Minibinder design against a Giardia intestinalis protein

The target was the pyridoxamine 5'-phosphate oxidase N-terminal domain-containing protein from Giardia intestinalis.

Target sequence: MVDPKLIELNEGAKHIATIAYLNEKGYPDSEPTTVLYTKTLDRLVTAVNKNSAKVKAVTNNPMFTFKIGQPFGDSALVMAKARIIPQGQEPQAFADVWCDQISKYFKGGASDPDMVLLVAEIEDVAWRLKN

Starting minibinder sequence: SKTPQEQMILVPYLVLAFLEIIEMMKTLSEDKVKEIIREVKDLLQSQGPKDKYVDYDEDEMYDNLREIGKEKNVEELLEKYAESLVEKLFS

The two are predicted to dock like this:
Amino acid sequence: MVDPKLIELNEGAKHIATIAYLNEKGYPDSEPTTVLYTKTLDRLVTAVNKNSAKVKAVTNNPMFTFKIGQPFGDSALVMAKARIIPQGQEPQAFADVWCDQISKYFKGGASDPDMVLLVAEIEDVAWRLKN
Amino acid sequence: SKTPQEQMILVPYLVLAFLEIIEMMKTLSEDKVKEIIREVKDLLQSQGPKDKYVDYDEDEMYDNLREIGKEKNVEELLEKYAESLVEKLFS
Repeated sequence: MVDPKLIELNEGAKHIATIAYLNEKGYPDSEPTTVLYTKTLDRLVTAVNKNSAKVKAVTNNPMFTFKIGQPFGDSALVMAKARIIPQGQEPQAFADVWCDQISKYFKGGASDPDMVLLVAEIEDVAWRLKN
Repeated sequence: SKTPQEQMILVPYLVLAFLEIIEMMKTLSEDKVKEIIREVKDLLQSQGPKDKYVDYDEDEMYDNLREIGKEKNVEELLEKYAESLVEKLFS
């Protein structure tokens, strides 16, 4: 079950978060991404292109973070290991995350052959909440 | 090597960051706000093509955000402004 505070922060940021990972050369790299959920709110996921640098990177070294929340305000750093769900495996998870926010990126819909799910297997959360 | 998804997501990210910067202008000095703008500028530049450099003017960005922050349709104006910044990077 994802902590309700993480969901609150992500909703306040309209599902826009930052993903950071160790790239092919072993250096830190980061970029904005959309963070969504499976419908039981049990997992944080990002729907991404299977050929993206981030997918290649986490296949090599699964350590990554999501920074969820406001860029300069209340946020949380989610420290996790990546698990990739290929298209065709867990079709309900793909249906759960499918929404207007990501539909423009995947022409094939929830079954788009280029879409995979990057799942956060959460190991720790660091909170940055203002007083 | 950014996918269209990775390029397009920069716009809503910038809008979130700019809304916070406008709020910071109420309590922080211009110099401190410009330090934050520099961080956003550096992040934006880091997402562009390796051989592309856009010299975003921090003073101009500060002035634009200050003026946008005075308007009633702030989010709409920020989206258009963010789009222009991203378009320069990938043009």

Everything said here about binding comes from computed structures and outcomes, not from measurements.

Trial 1 made Q5→Y and L16→E in the binder's first helix, and predicted affinity fell sharply. Q5 had hydrogen-bonded to the backbone of target A47 and rested against target Y105, while L16 had covered target A13, I16 and P71. The variant could not be placed reliably on the target. A charge on that nonpolar patch was a plausible cause, though the larger tyrosine may also have contributed.

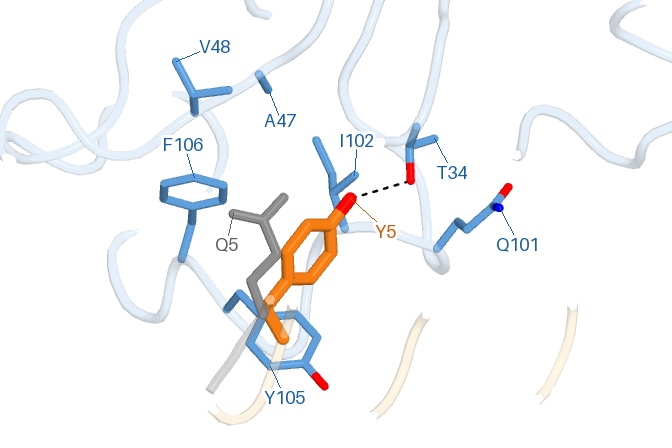
Q5→Y near target A47, Y105 and F106, with the old side chain gray, the new one orange and target residues blue. These views use one predicted model apiece and draw its polar contacts as dashes; the discussion ignores those that don't recur across predictions.

In trial 2, Y13→E in the first helix scored far below the running best, still the starting design. The tyrosine had lain against target I16, P32 and P71, and with glutamate no dependable binding arrangement emerged. These nonpolar residues probably offered a carboxylate nothing in return for shedding its water.

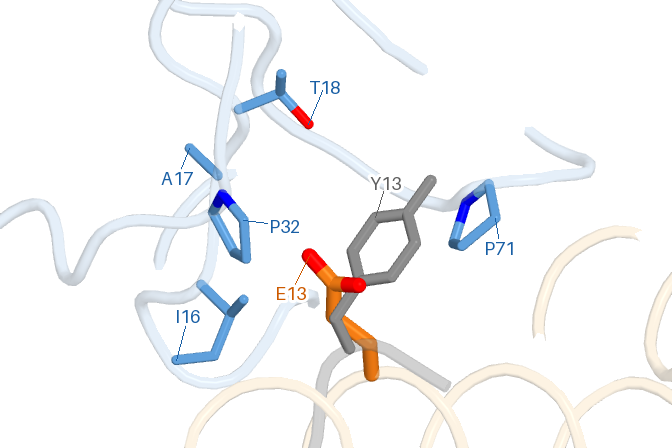
Y13→E with target I16, P32 and P71.

Trial 3 tried Y13→W, which was predicted to diminish binding. Tryptophan kept the contacts with target I16 and P32 but lost P71, suggesting that the larger ring suited the patch in chemistry more than in shape.

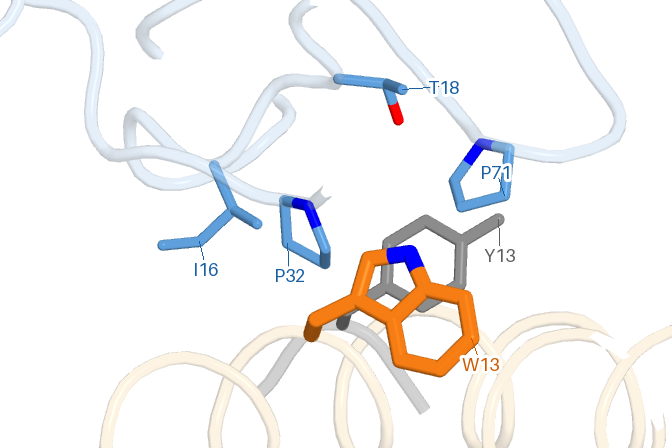
Y13→W beside target I16, T18, P32 and P71.

With Y13→H in trial 4, predicted affinity fell steeply. The binder's position on the target again became uncertain. Histidine is aromatic, but was perhaps too small and polar to replace tyrosine against target I16, P32 and P71.

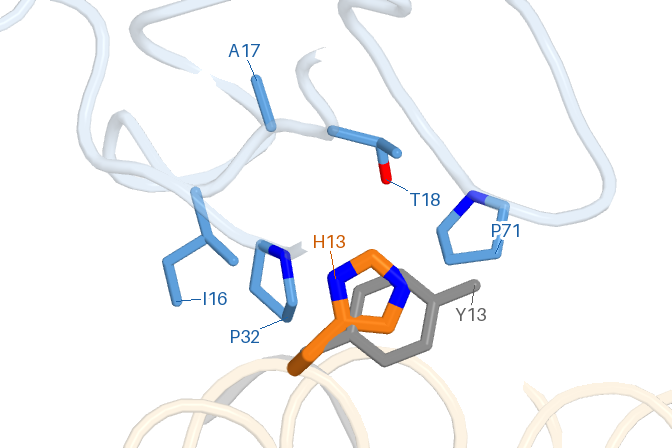
Y13→H near target I16, P32 and P71.

Trial 5 introduced I36→P in the second helix and scored far above the starting design, becoming the running best. Proline touched target F72, as isoleucine had, and binder I21 and E39 now joined it around that ring. Proline often bends a helix, so a local adjustment may have let the binder enclose F72 more fully.

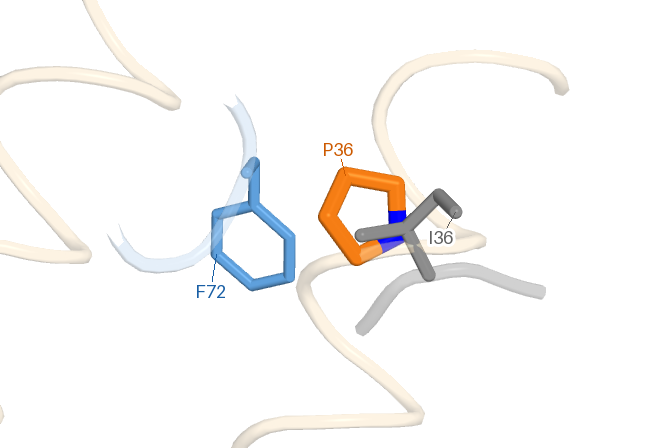
I36→P with target F72.

Trial 6 combined I9→Y and L10→F in the first helix and was predicted to diminish binding greatly. Tyrosine kept isoleucine's contacts with target P32, T33 and Y105, traded target I16 for T34, and hydrogen-bonded to the target's A47 backbone. Phenylalanine met target P32 as leucine had, while binder Q47 lost contact with target E31. The rings may have crowded the interface despite the added bond.

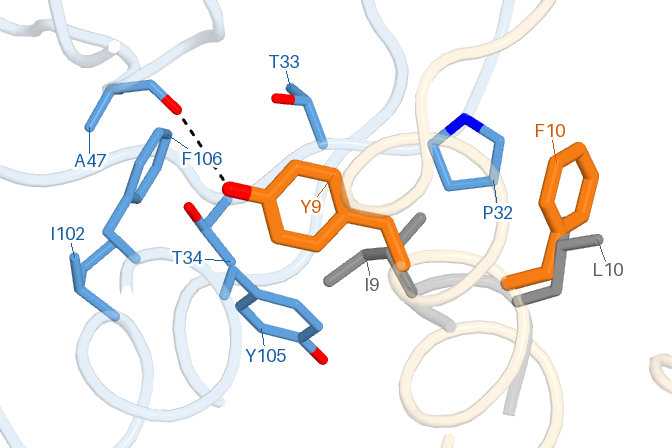
I9→Y and L10→F among target P32, T33, T34, A47 and Y105.

Trial 7 paired L10→F with Q47→T and scored far below the running best. Binder position 10 still met target P32. In the second helix, Q47 had hydrogen-bonded to the backbone of target S30 and leaned on target E31, whereas the shorter threonine only grazed S30. Binder M8 also lost target Y105. L10→F was a suspect in both this trial and the previous one, but neither isolated it.

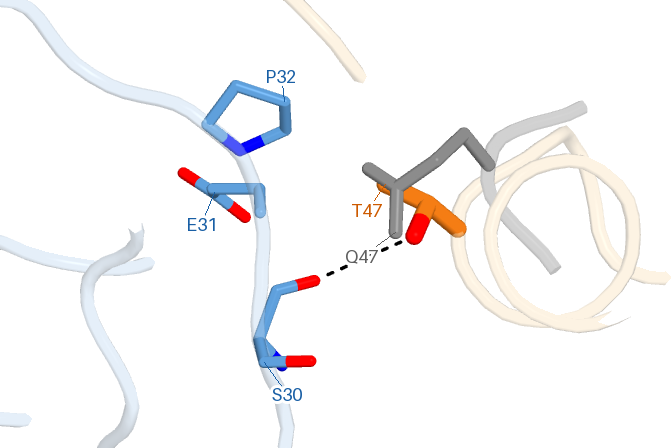
Q47→T near target S30, E31 and P32.

Trial 8 made I9→V and P12→D in the first helix; predicted affinity rose, and both changes were carried forward. Valine gave up target I16 but retained P32, T33 and Y105. Aspartate kept proline's contact with target I16 and added a salt bridge to target K104 and a hydrogen bond to target Y105. These polar partners offered a likely explanation, although the two changes were not tested separately.

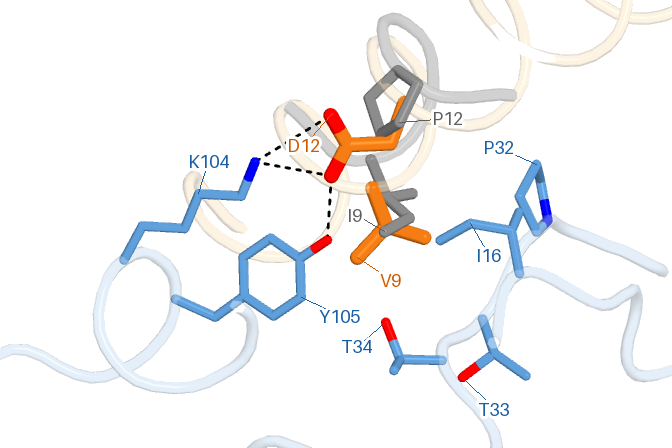
I9→V and P12→D with target I16, P32, K104 and Y105.

In trial 9, M8→I in the first helix left predicted affinity about level and was not kept. Methionine had reached target K104 and Y105, while isoleucine reached only Y105, suggesting that the contact with the lysine mattered little.

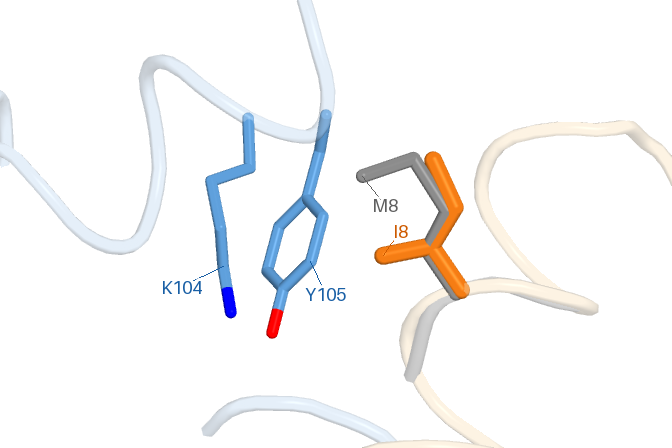
M8→I beside target K104 and Y105.

Trial 10, K32→E and L43→F in the second helix, scored about the same as the running best, which stayed in place. Binder position 32 had no lasting target contact in either form. Leucine had only brushed target P32, whereas phenylalanine settled against E31 and P32. Binder Y13 gained target T18, but binder K2 lost its salt bridge to target E31, so gains and losses may have cancelled.

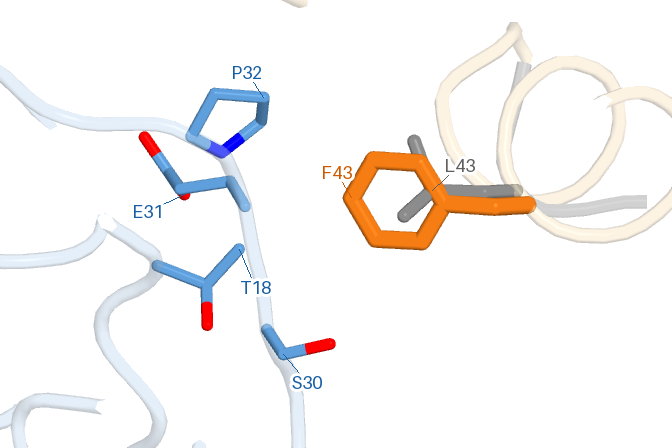
L43→F near target T18, E31 and P32.

Trial 11 made E58→I in the third helix and E87→K in the fourth; predicted affinity hardly moved, and neither was kept. Neither position engaged the target steadily before or after. Binder D12 lost contact with target I16 at no evident cost.

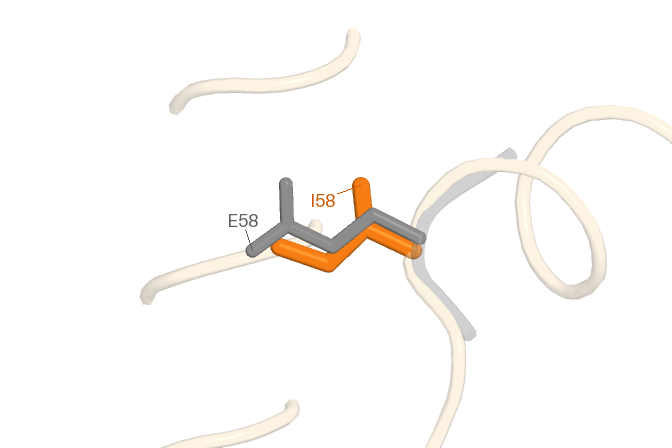
E58→I, with no target residue near enough to draw.

Trial 12 brought Q7→K in the first helix and R38→N in the second, a pair that was predicted to boost binding and gave the new running best. Neither position held a consistent target contact in either design. Elsewhere, binder T3 gained contact with target S52, binder Q5 gained a hydrogen bond to target N49, and binder M8 left target K104. The effect seemed indirect, and the contacts did not show which change caused it.

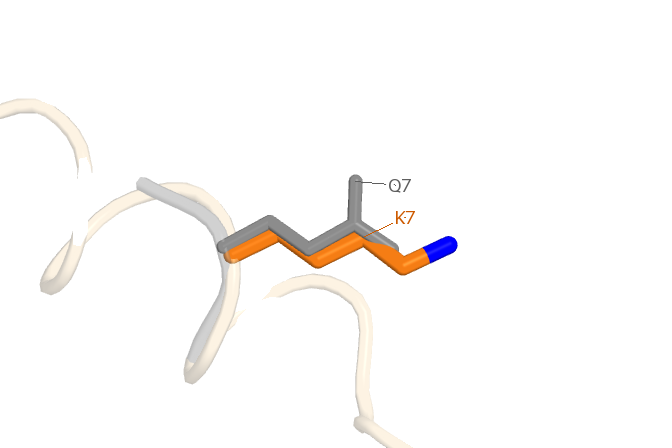
Q7→K, with no target residue within drawing range.

With E6→R and A17→W in the first helix, trial 13 scored below the running best. E6 had sat near the like-charged target E31 but formed a salt bridge with target K54. Arginine touched E31 and lost that bridge, and binder K2 lost its own bridge to E31. Tryptophan added target F72 to alanine's contact with P71, while binder Y13 lost P71 and binder E39 lost F72. New hydrogen bonds from binder Y13 and E20 to target T18 and Q70, respectively, apparently did not compensate.

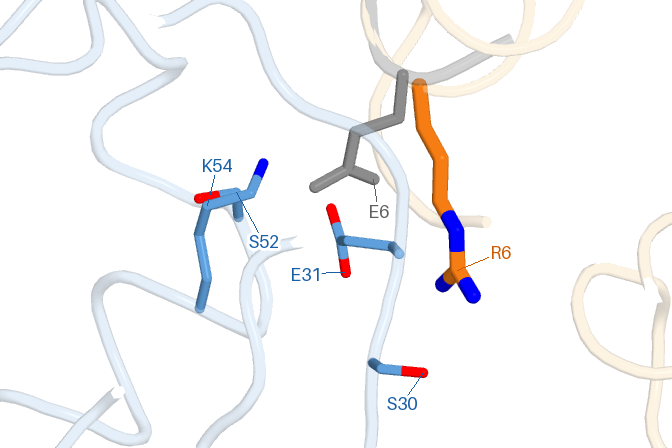
E6→R with target S30, E31, S52 and K54.

Trial 14 combined K32→E with the reversal P36→I, and predicted affinity fell. Binder position 32 still had no stable contact, and isoleucine touched target F72 as proline had. However, binder T3 lost target S52, and binder Q5 lost its hydrogen bonds to target N49 and the Y105 backbone. Together with trial 5, this suggested that proline influenced how the whole binder sat.

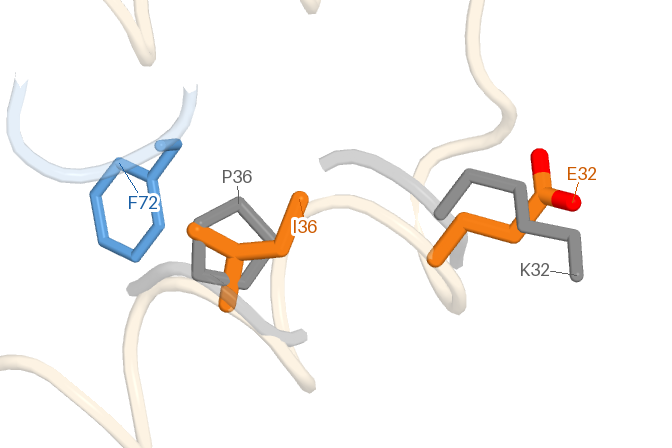
P36→I and K32→E, shown with target F72.

In trial 15, Y13→F and P36→W were predicted to diminish binding severely. Phenylalanine preserved the contacts with target I16, P32 and P71, and tryptophan stayed on target F72, although binder E39 lost that ring. Removing proline may have mattered again, but a role for the missing tyrosine hydroxyl could not be excluded.

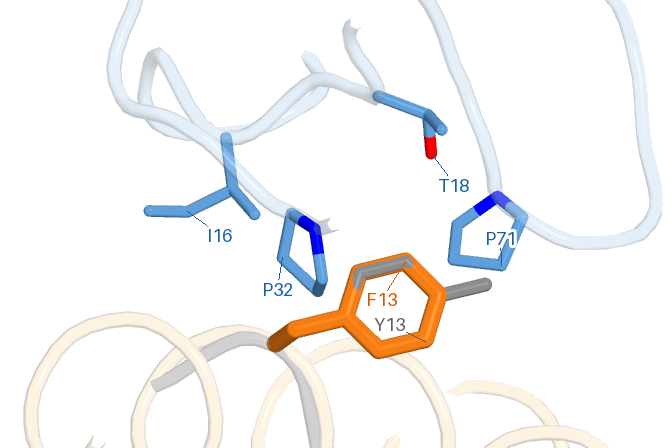
Y13→F beside target I16, T18, P32 and P71.

Trial 16 tested M8→Y, which scored below the running best. Tyrosine lay against target Y105 as methionine had, but binder T3 and Q5 lost their links to target S52 and N49. The rigid ring may have nudged the start of the first helix out of position.

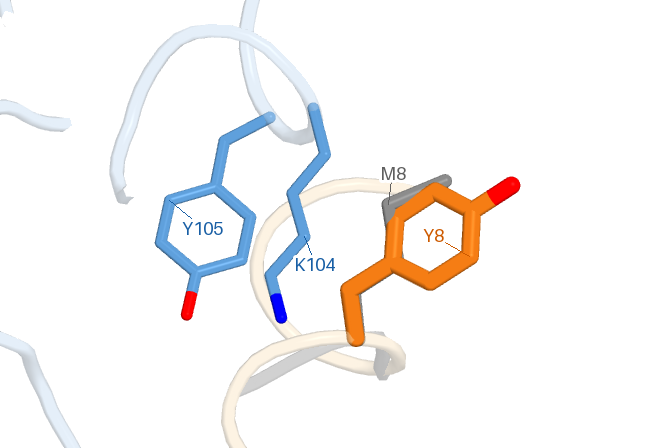
M8→Y near target K104 and Y105.

Trial 17 made I21→V in the first helix and E75→F in the fourth, scored level with the running best and was not kept. Valine only skimmed target F72, where isoleucine had made full contact, and phenylalanine gave up the salt bridge to target K14. Neither interaction appeared essential.

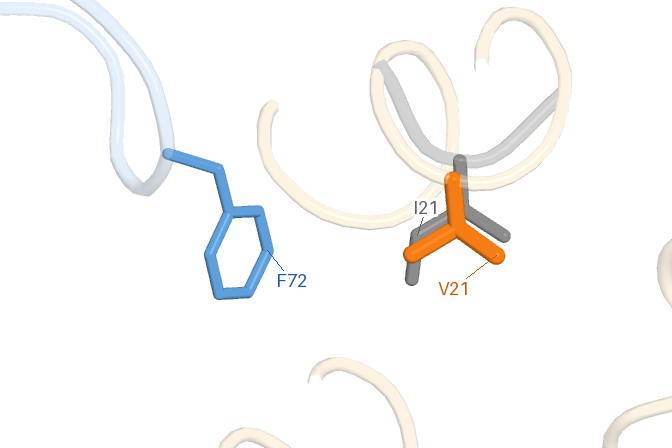
I21→V with target F72.

After M8→Q and A17→G in trial 18, predicted affinity fell. Glutamine retained target Y105, but glycine made only glancing contact with target P71 and F72, where alanine had rested on P71. Binder T3 and Q5 again lost target S52 and N49. Either glutamine's polarity or glycine's tendency to loosen a helix could have been responsible.

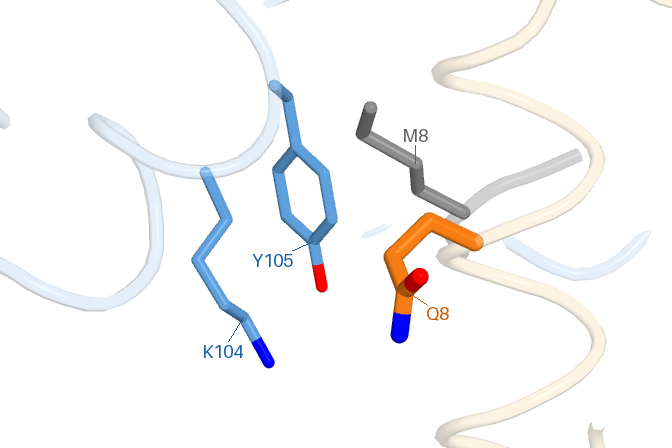
M8→Q beside target K104 and Y105.

Trial 19, I21→T, was predicted to diminish binding. Threonine scarcely reached target F72, and binder T3 and Q5 lost target S52 and N49, although binder M8 regained target K104. The similarly sized valine had been tolerated in trial 17, so polarity seemed a likelier cause than size.

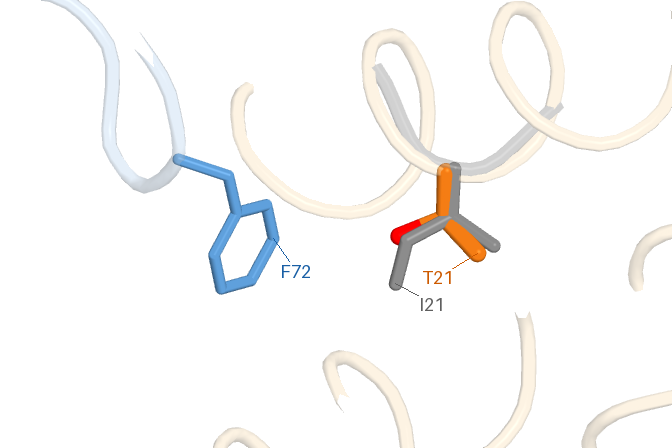
I21→T near target F72.

The overall best was the design from trial 12, carrying Q7→K, I9→V, P12→D, I36→P and R38→N. It scored far above the start, and its interface was predicted with confidence.

Final sequence: SKTPQEKMVLVDYLVLAFLEIIEMMKTLSEDKVKEPINEVKDLLQSQGPKDKYVDYDEDEMYDNLREIGKEKNVEELLEKYAESLVEKLFS

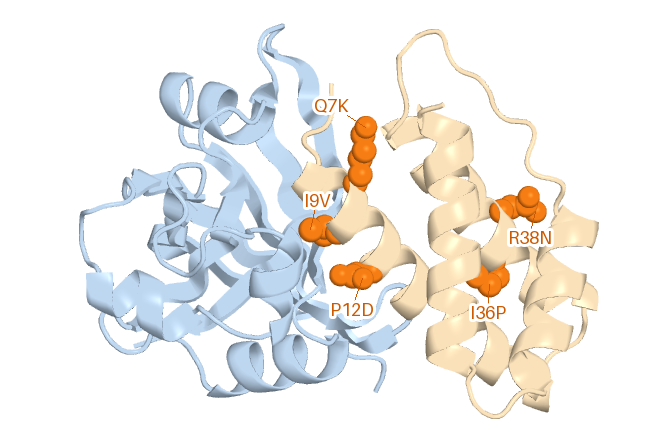
The final complex, with the target pale blue, the binder pale orange and side chains that differ from the start as orange spheres.

The predictions favored a first helix presenting closely fitted, largely nonpolar side chains to target I16, P32 and P71: binder V9, L10, Y13, L16 and A17. Tyrosine outscored every single replacement at binder position 13, and methionine or isoleucine at position 8 suited target Y105. Target F72 was surrounded by binder E20, I21, M24, P36 and E39, with the proline giving the clearest predicted gain. The favored polar contacts joined binder D12 to target K104 and Y105, binder K2 and E6 to target E31 and K54, binder Q5 to target N49, and binder Q47 to the target's S30 backbone.

The predictions disfavored glutamate, histidine or tryptophan at binder position 13, tyrosine at 8 and threonine at 21. With less certainty, because the changes came in pairs, they also argued against large rings at binder positions 5, 9, 10, 17 and 36, a charge at 16, charge reversal at 6, glutamine at 8, glycine at 17 and a shorter side chain at 47.